Reading an antibody interface on a DUF5615 domain protein, mutation by mutation

The target is a DUF5615 domain-containing protein from a Candidatus Pacearchaeota archaeon. The binder is an antibody Fv that covers a helical patch, S37 to E46, and the loops beside it. E45 and E46 make one side of this patch acidic, K38 adds a positive charge, and F62 and F63 offer a greasy edge. Nothing here has been tested at the bench: structures and binding effects alike are computed.

Target sequence: MLKTKFLSDEDVDARLVKYLIKEGVDISYGEKGLNNSKLYSFACEENRAILTRDKDFLNTEFFSASNLPLILVLRIHPPELSKLKPKVLNFIKNLSEDKLRKTWELREEGAILVGT

Starting antibody, the first incumbent: VH: QVQLVESGPGRVKPSQTLSLTCTVSGDSVSRRGYLWNWIRQPAGKELEWIGRINSGGSPSYNPSLKSRVTISVDRSKNEFSLTLNSVTAADTAVYFCGRKKHGEGISYWGQGTLVTVSS VL: AIQMTQSPSTLSASVGDRVTITCRASQDVYEELAWYQQKPGKAPKLLIYDADTLQSGVPTRFSGSGSGTEFTLTISSLQPDDFASYYCQQILTLYTFGRGTKVEIK

Predicted structure:
């Protein structure tokens, strides 16, 4: 298993983050009130993948994933914890080199690579 | 008081390896929230960011130098190091180490050390 | 990599002048920009980060503005101590410097 570290945006349910920690994922929250550029810069500096619900991170021209492990944007609606937990954990536990430095959109049907 | 001091040989032969160390006093290279940087400046020319290392020991590098550069940290000595392989005359510069806080600029700099690449 | 284009490369000015230096990023860097002052033989000194936030201990005649791709450093009334080179640096990722602006006595 890759030992990818994560940084969670504040819009991600704290119960999901707590669950991931319990399952052995190295994940922390960014400081409250960080705008997206600060969160992105901090994640790059800490070499942490971003976990977020913010669709702005799908704009790969502005938030290139080449400078951090990856960006994972949660797009499951409604954001039920029972759905999120297994899908997010499965994505993280099955990370491989080919998924790194890319932006991923996690939907009901699975993880979708974001182009460009 | 935070102080950074570069050390290493002042002269390196072409095709060999340049190695520098930055000794940190008044702070810890393990302190979270800080980045430890290397920057260089050829005589009369522009500043060039070489790379950084975070408190967890994870480095990032200028893409133009990435194939030749390694930055590492020695927590027991409270130091971080730069290695640049296969040097040429174009690598002659003053080399600075610097501390950056997350969200801010590089506010603490060493005095710089000149490295000359010559036969 | 994010390229930073700084202008002018050299500027001649007199004490008391208002001095303006520009920096353009090749892509959106938001407010993630720093400005440095460097005198010959010395390490750079941080003046401004986040485009407009003055570093502690820096005189208030220095100010920064801009966001996105275009940024400006202003010295409201040039002092003798301000004849130096000035560099912008994007601090969003991989911290690219501009090529510098030398401010010389007229």

Binder residues carry the prefix H: or L:, target residues carry none, and numbering runs sequentially along each chain. At the start, E45 is the hub of the heavy-chain contacts. H:K100 forms a salt bridge with it, H:R52 and H:H102 pack against it, and the side chain of H:N54 hydrogen-bonds to its backbone. On the light chain, L:E31, L:E32 and L:D50 pair with K38, L:Y30 lies against S37 and F63, and L:L92 covers S37 and Y40.

Round 1. The mutation is L:L94→I, in CDR-L3. Computed binding stays about level, and the incumbent is kept. Leucine packs against target N67, while isoleucine only grazes it. The two side chains are equally greasy and similar in size, which may be why so little changes.

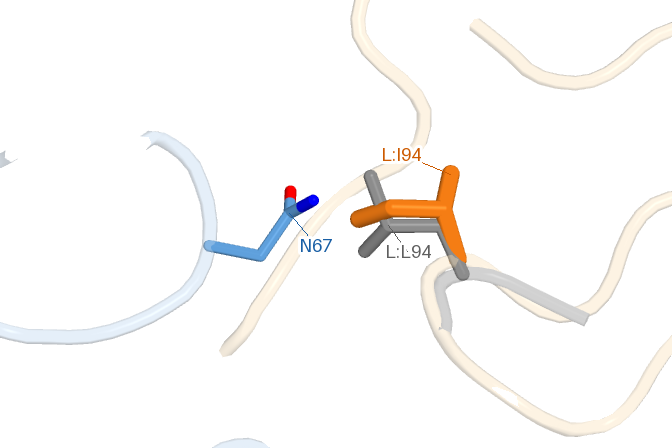
L:L94→I beside target N67, with the old side chain in gray, the new one in orange and the target in blue. Each close-up shows one of several predicted models, with close polar atoms joined by dashes; a bond that most other predictions lack is treated as absent in the text.

Round 2. Three mutations arrive together: H:R52→N in CDR-H2, and L:D28→N and L:Y30→L in CDR-L1. The trio is predicted to bind far more weakly, so the incumbent stays. H:R52 had packed on E45 and hydrogen-bonded to the backbone of C44; asparagine holds neither contact. L:N28 trades packing on F62 for a hydrogen bond to the backbone of E61, and L:L30 swaps F63 for F62. Hydrogen bonds from H:N54, H:S58 and L:E31 vanish too. The shorter, uncharged residue at H:52 probably contributes, but the trio cannot be separated.

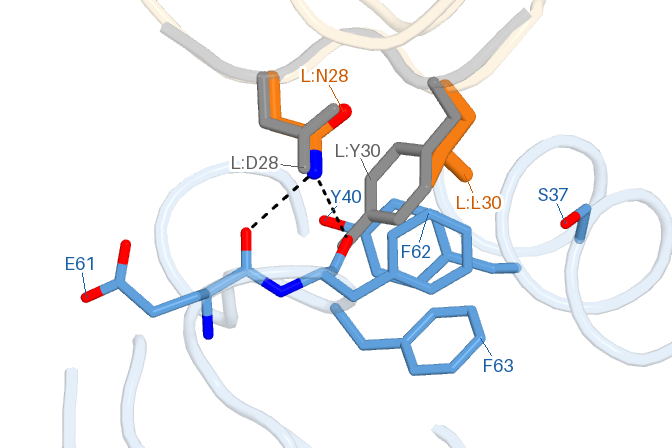
L:Y30→L and L:D28→N near target S37, Y40, E61, F62 and F63, with the old binder laid onto the new pose.

Round 3. H:R52→T is paired with L:T93→I in CDR-L3. The modelled interaction gets weaker, and the pair is dropped. Threonine at H:52 again loses E45 and C44, whereas L:I93 keeps N67 and adds packing on C44. Nearby, H:H102 gives up E46 and leans on S41 instead. The extra greasy contact apparently does not make up for what the heavy chain loses.

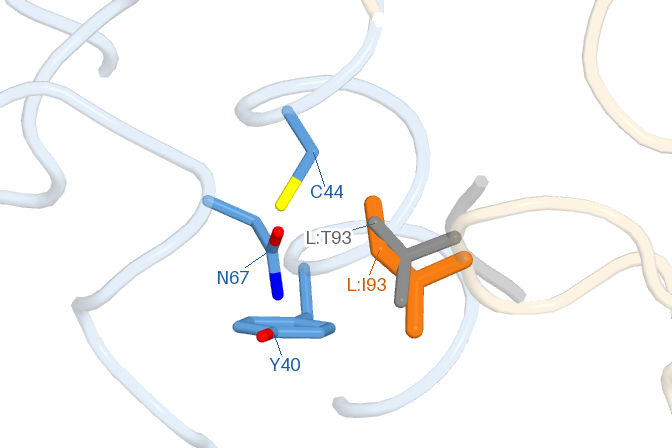
L:T93→I near target Y40, C44 and N67.

Round 4. The mutations are H:N54→D in CDR-H2, H:H102→Y in CDR-H3 and L:Y30→F in CDR-L1. A large predicted loss follows, and the incumbent remains. The model cannot place this variant reliably, so its new contacts are unknown. In the incumbent, H:N54 holds the backbone of E45, and H:H102 touches F42, E45 and E46. An acid at H:54 may be repelled by the target's glutamates, though any of the three could be at fault.

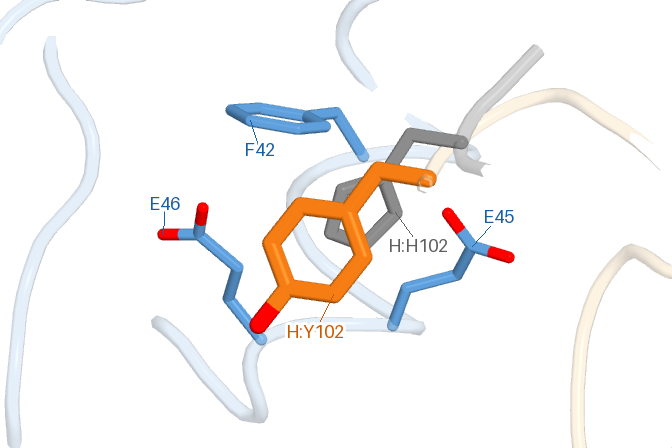
H:H102→Y near target F42, E45 and E46.

Round 5. H:N54→E comes with L:Y95→L, in CDR-L3. This pair, too, is expected to diminish binding greatly and is not carried forward. Again the modelled pose is too uncertain to read. What is at stake is clear from the incumbent: H:N54 bonds to the backbone of E45, and L:Y95 both packs on E45 and hydrogen-bonds to it. Leucine cannot form a side-chain hydrogen bond, and glutamate brings another negative charge, so either change could plausibly hurt.

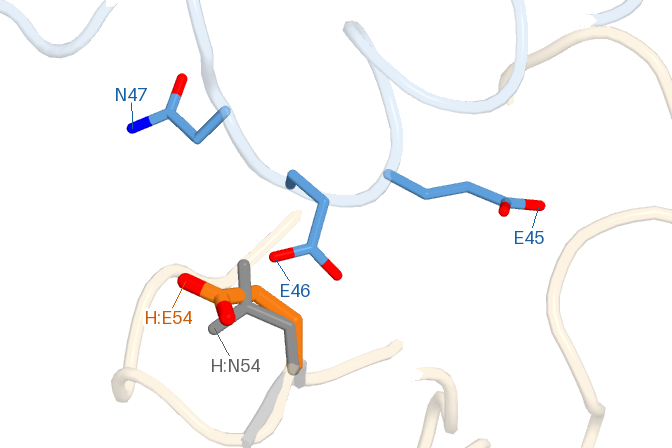
H:N54→E near target E45, E46 and N47, with the variant laid onto the earlier pose.

Round 6. H:H102→N is joined by L:I91→L in CDR-L3. The pair is predicted to bind more tightly and becomes the new incumbent. H:N102 keeps its hydrogen bonds to E45 and E46 and its packing on F42, but no longer packs on the two glutamates. L:L91 loses a backbone hydrogen bond to S41, as does L:L92, while L:E31 gains one to S37 and L:T93 one to N67. These mixed changes do not clearly explain the gain, nor show which mutation brings it.

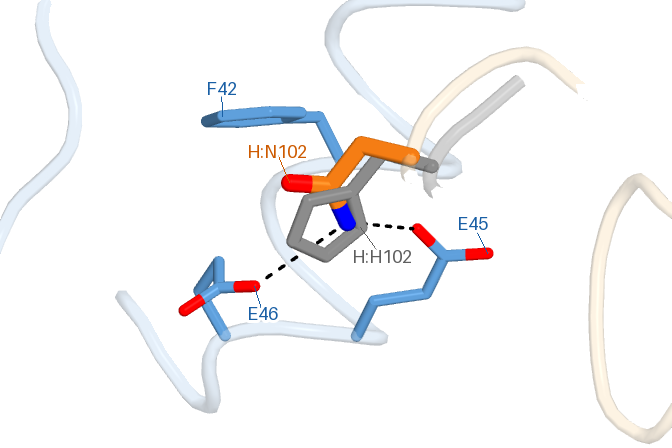
H:H102→N near target F42, E45 and E46.

Round 7. To the updated design come H:G56→D and H:S58→D, both in CDR-H2, and L:D52→S in CDR-L2. Computed binding goes up, and all three are kept. H:G56 had touched nothing, and H:S58 had hydrogen-bonded to N47. Now both aspartates form salt bridges with target K5, and H:D58 keeps its bond to N47 while packing on it. L:52 makes no contact before or after, and L:E31 loses its hydrogen bonds to N35 and S37. Opposite charges meeting at K5 are the likeliest reason for the gain, with the share of each aspartate unresolved.

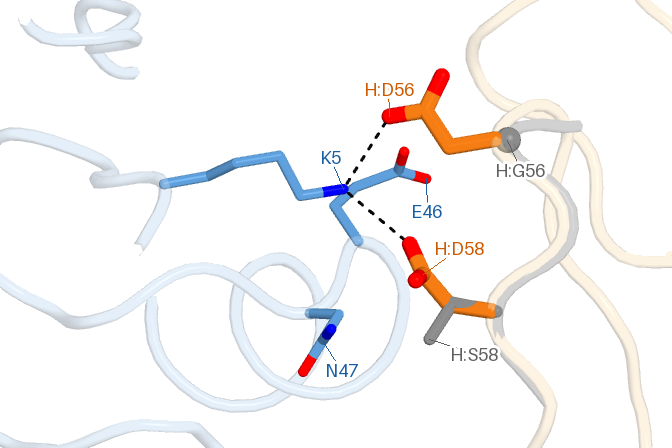
H:S58→D and H:G56→D near target K5, E46 and N47.

Round 8. The set is H:L35→I in CDR-H1, L:D50→E in CDR-L2 and L:L92→R in CDR-L3. It comes out far weaker in the prediction, and the incumbent holds. No trustworthy pose emerges. Before the change, H:L35 packs on E45, L:D50 pairs with K38, and L:L92 rests on S37 and Y40. Isoleucine and glutamate are conservative swaps, so the bulky positive charge replacing a greasy side chain at L:92 is the leading suspect, though not a proven one.

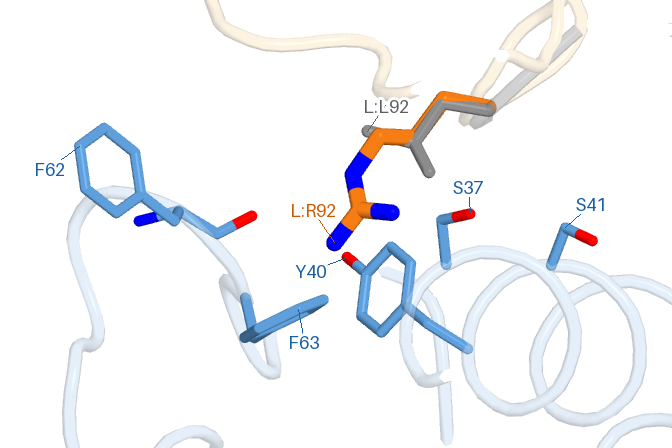
L:L92→R near target S37, Y40, S41, F62 and F63, with the variant laid onto the earlier pose.

Round 9. H:R52→S, L:D50→N and L:Y95→F are tried together. Binding is predicted to drop sharply, and none is retained. H:S52 reaches neither E45 nor C44. L:N50 replaces the salt bridge to K38 with a hydrogen bond, and L:F95 still packs on E45 but loses its hydrogen bond. L:E31 regains bonds to N35 and S37, yet H:N102 lets go of E45. Lost charge pairing is a reasonable common thread, with no single culprit.

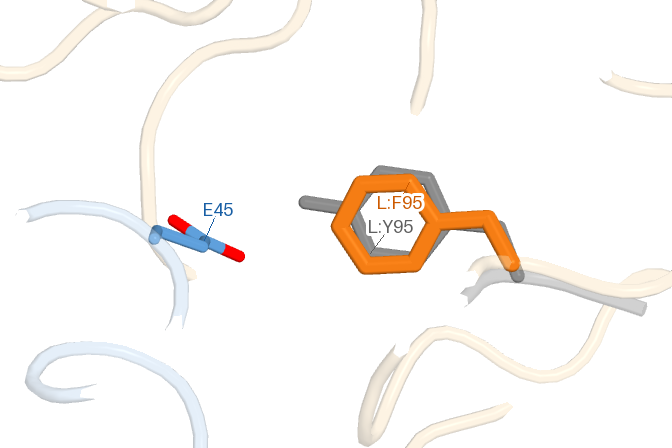
L:Y95→F near target E45.

Round 10. L:Y30→F, in CDR-L1, is tested alone. It is predicted to boost binding and is carried forward. Tyrosine packs on S37 and F63; phenylalanine keeps both and adds F62. Dropping the hydroxyl leaves a greasier ring, which seems to suit the target's phenylalanine pair.

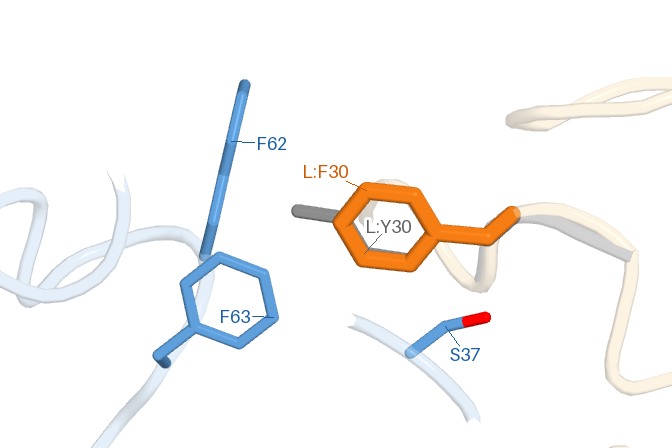
L:Y30→F near target S37, F62 and F63.

Round 11. The mutations are H:G33→R in CDR-H1, H:D58→T in CDR-H2 and L:Y95→N in CDR-L3. The model gives a weaker interaction, and the incumbent stands. H:R33 gains a salt bridge with the target's own E31. Meanwhile, H:T58 still packs on N47 but gives up its hydrogen bond there and its salt bridge to K5, and L:N95 hardly meets E45. H:N102 also loses its bond to E46. One new charge pair evidently does not cover these combined losses.

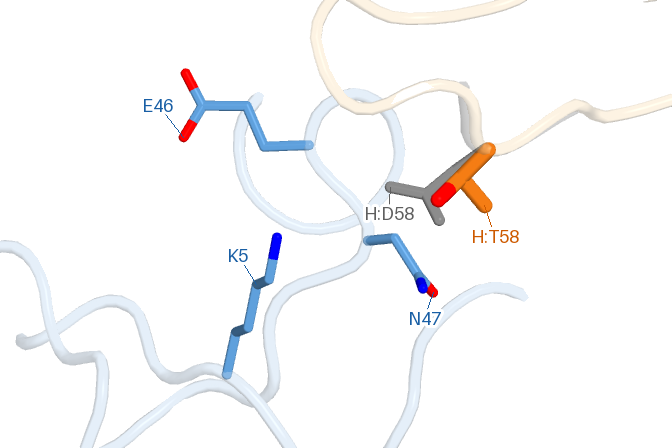
H:D58→T near target K5, E46 and N47.

Round 12. H:V29→I in CDR-H1, H:N102→P in CDR-H3 and L:F30→H in CDR-L1 come as a set. The result is a large predicted loss, and the set is discarded. H:29 touches nothing in either version. H:P102 forfeits the hydrogen bonds to E45 and E46 and most of its contact with F42, while L:H30 keeps S37 and F62 but loses F63. Proline's side chain cannot hydrogen-bond to the glutamates, which probably matters, but histidine may share the blame.

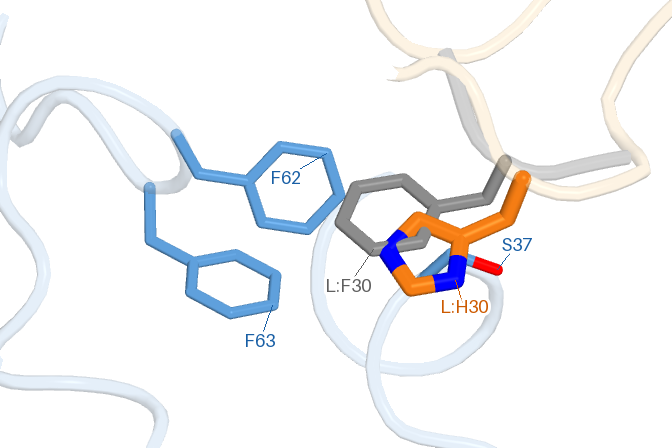
L:F30→H near target S37, F62 and F63.

Round 13. L:L92→G stands alone. Computed binding falls steeply, so leucine stays. Glycine has no side chain to rest on S37 and Y40, and it leaves only a faint touch on Y40 and S41. New hydrogen bonds appear, from the H:G103 backbone to K38, from L:E31 to S37 and from L:E32 to S41, but L:E32 releases S37 and L:Y95 stops packing on E45. The missing greasy bulk is the likely cause.

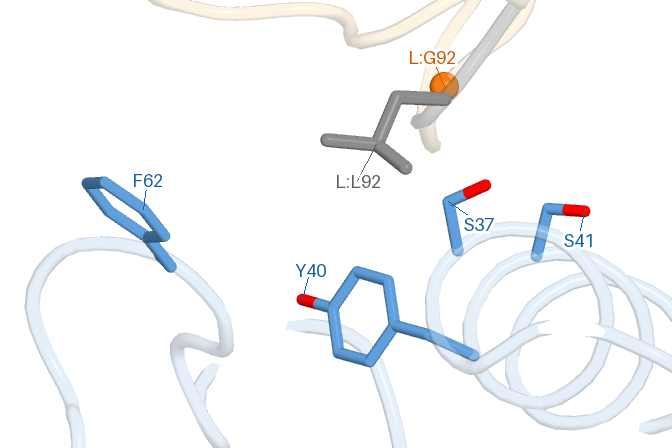
L:L92→G near target S37, Y40, S41 and F62.

Round 14. L:E31→I, L:D50→Y and L:T93→F are combined. They are predicted to bind much more weakly, and the incumbent is unchanged. L:Y50 packs on K38 but cannot form a salt bridge, and L:E32 loses its own salt bridge to K38. L:F93 packs more firmly on N67, just as L:L94 leaves it. Losing negative charge around K38 is the plainest explanation, though the three changes remain entangled.

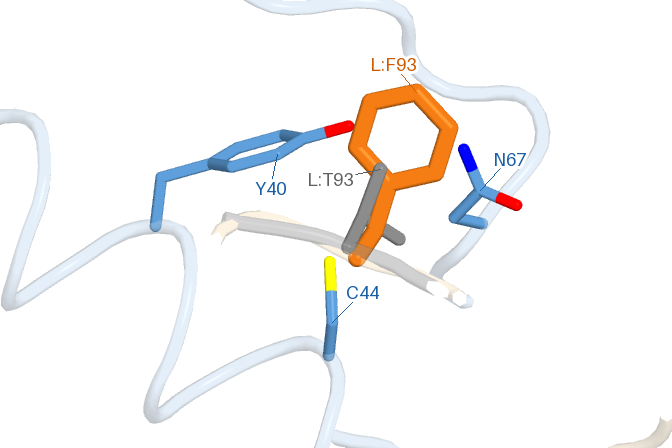
L:T93→F near target Y40, C44 and N67.

The best design is therefore the one from round 10, carrying H:G56→D, H:S58→D, H:H102→N, L:Y30→F, L:D52→S and L:I91→L. It is predicted to bind far more tightly than the starting antibody.

Final antibody: VH: QVQLVESGPGRVKPSQTLSLTCTVSGDSVSRRGYLWNWIRQPAGKELEWIGRINSDGDPSYNPSLKSRVTISVDRSKNEFSLTLNSVTAADTAVYFCGRKKNGEGISYWGQGTLVTVSS VL: AIQMTQSPSTLSASVGDRVTITCRASQDVFEELAWYQQKPGKAPKLLIYDASTLQSGVPTRFSGSGSGTEFTLTISSLQPDDFASYYCQQLLTLYTFGRGTKVEIK

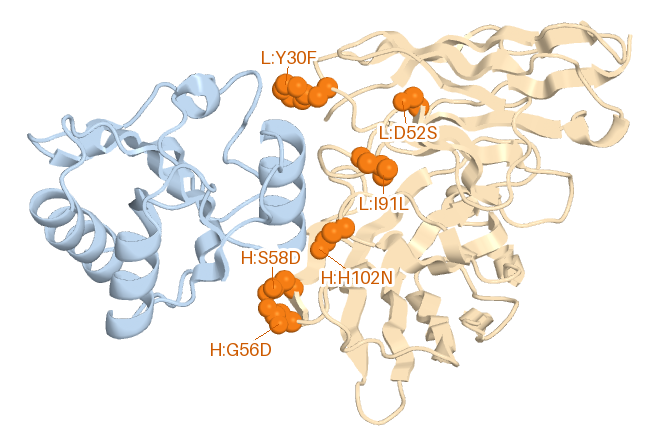
The whole final complex, with the target in pale blue, the binder in pale orange and the side chains that differ from the start as orange spheres.

What does this target want from a binder? The clearest lessons come from mutations tested alone. The predictions favor a greasy side chain at L:92 over S37 and Y40, since glycine there costs a great deal; arginine also fails, but in company. At L:30 they favor phenylalanine against F62 and F63, while leucine and histidine appear only in losing sets. L:94 tolerates leucine or isoleucine.

The rest is less certain, because mutations came together. Around E45, the predictions favor keeping arginine at H:52, asparagine at H:54 and tyrosine at L:95, as every set that replaces one of them loses. At H:102, asparagine sits in a winning pair, and tyrosine and proline in losing sets. Acids at H:56 and H:58 look well matched to K5, and an aspartate at L:50 to K38. The things to avoid are extra negative charge at H:54, beside the glutamates, and the loss of negative charge facing K38. A new contact is no guarantee either: several losing variants gained one while giving up others.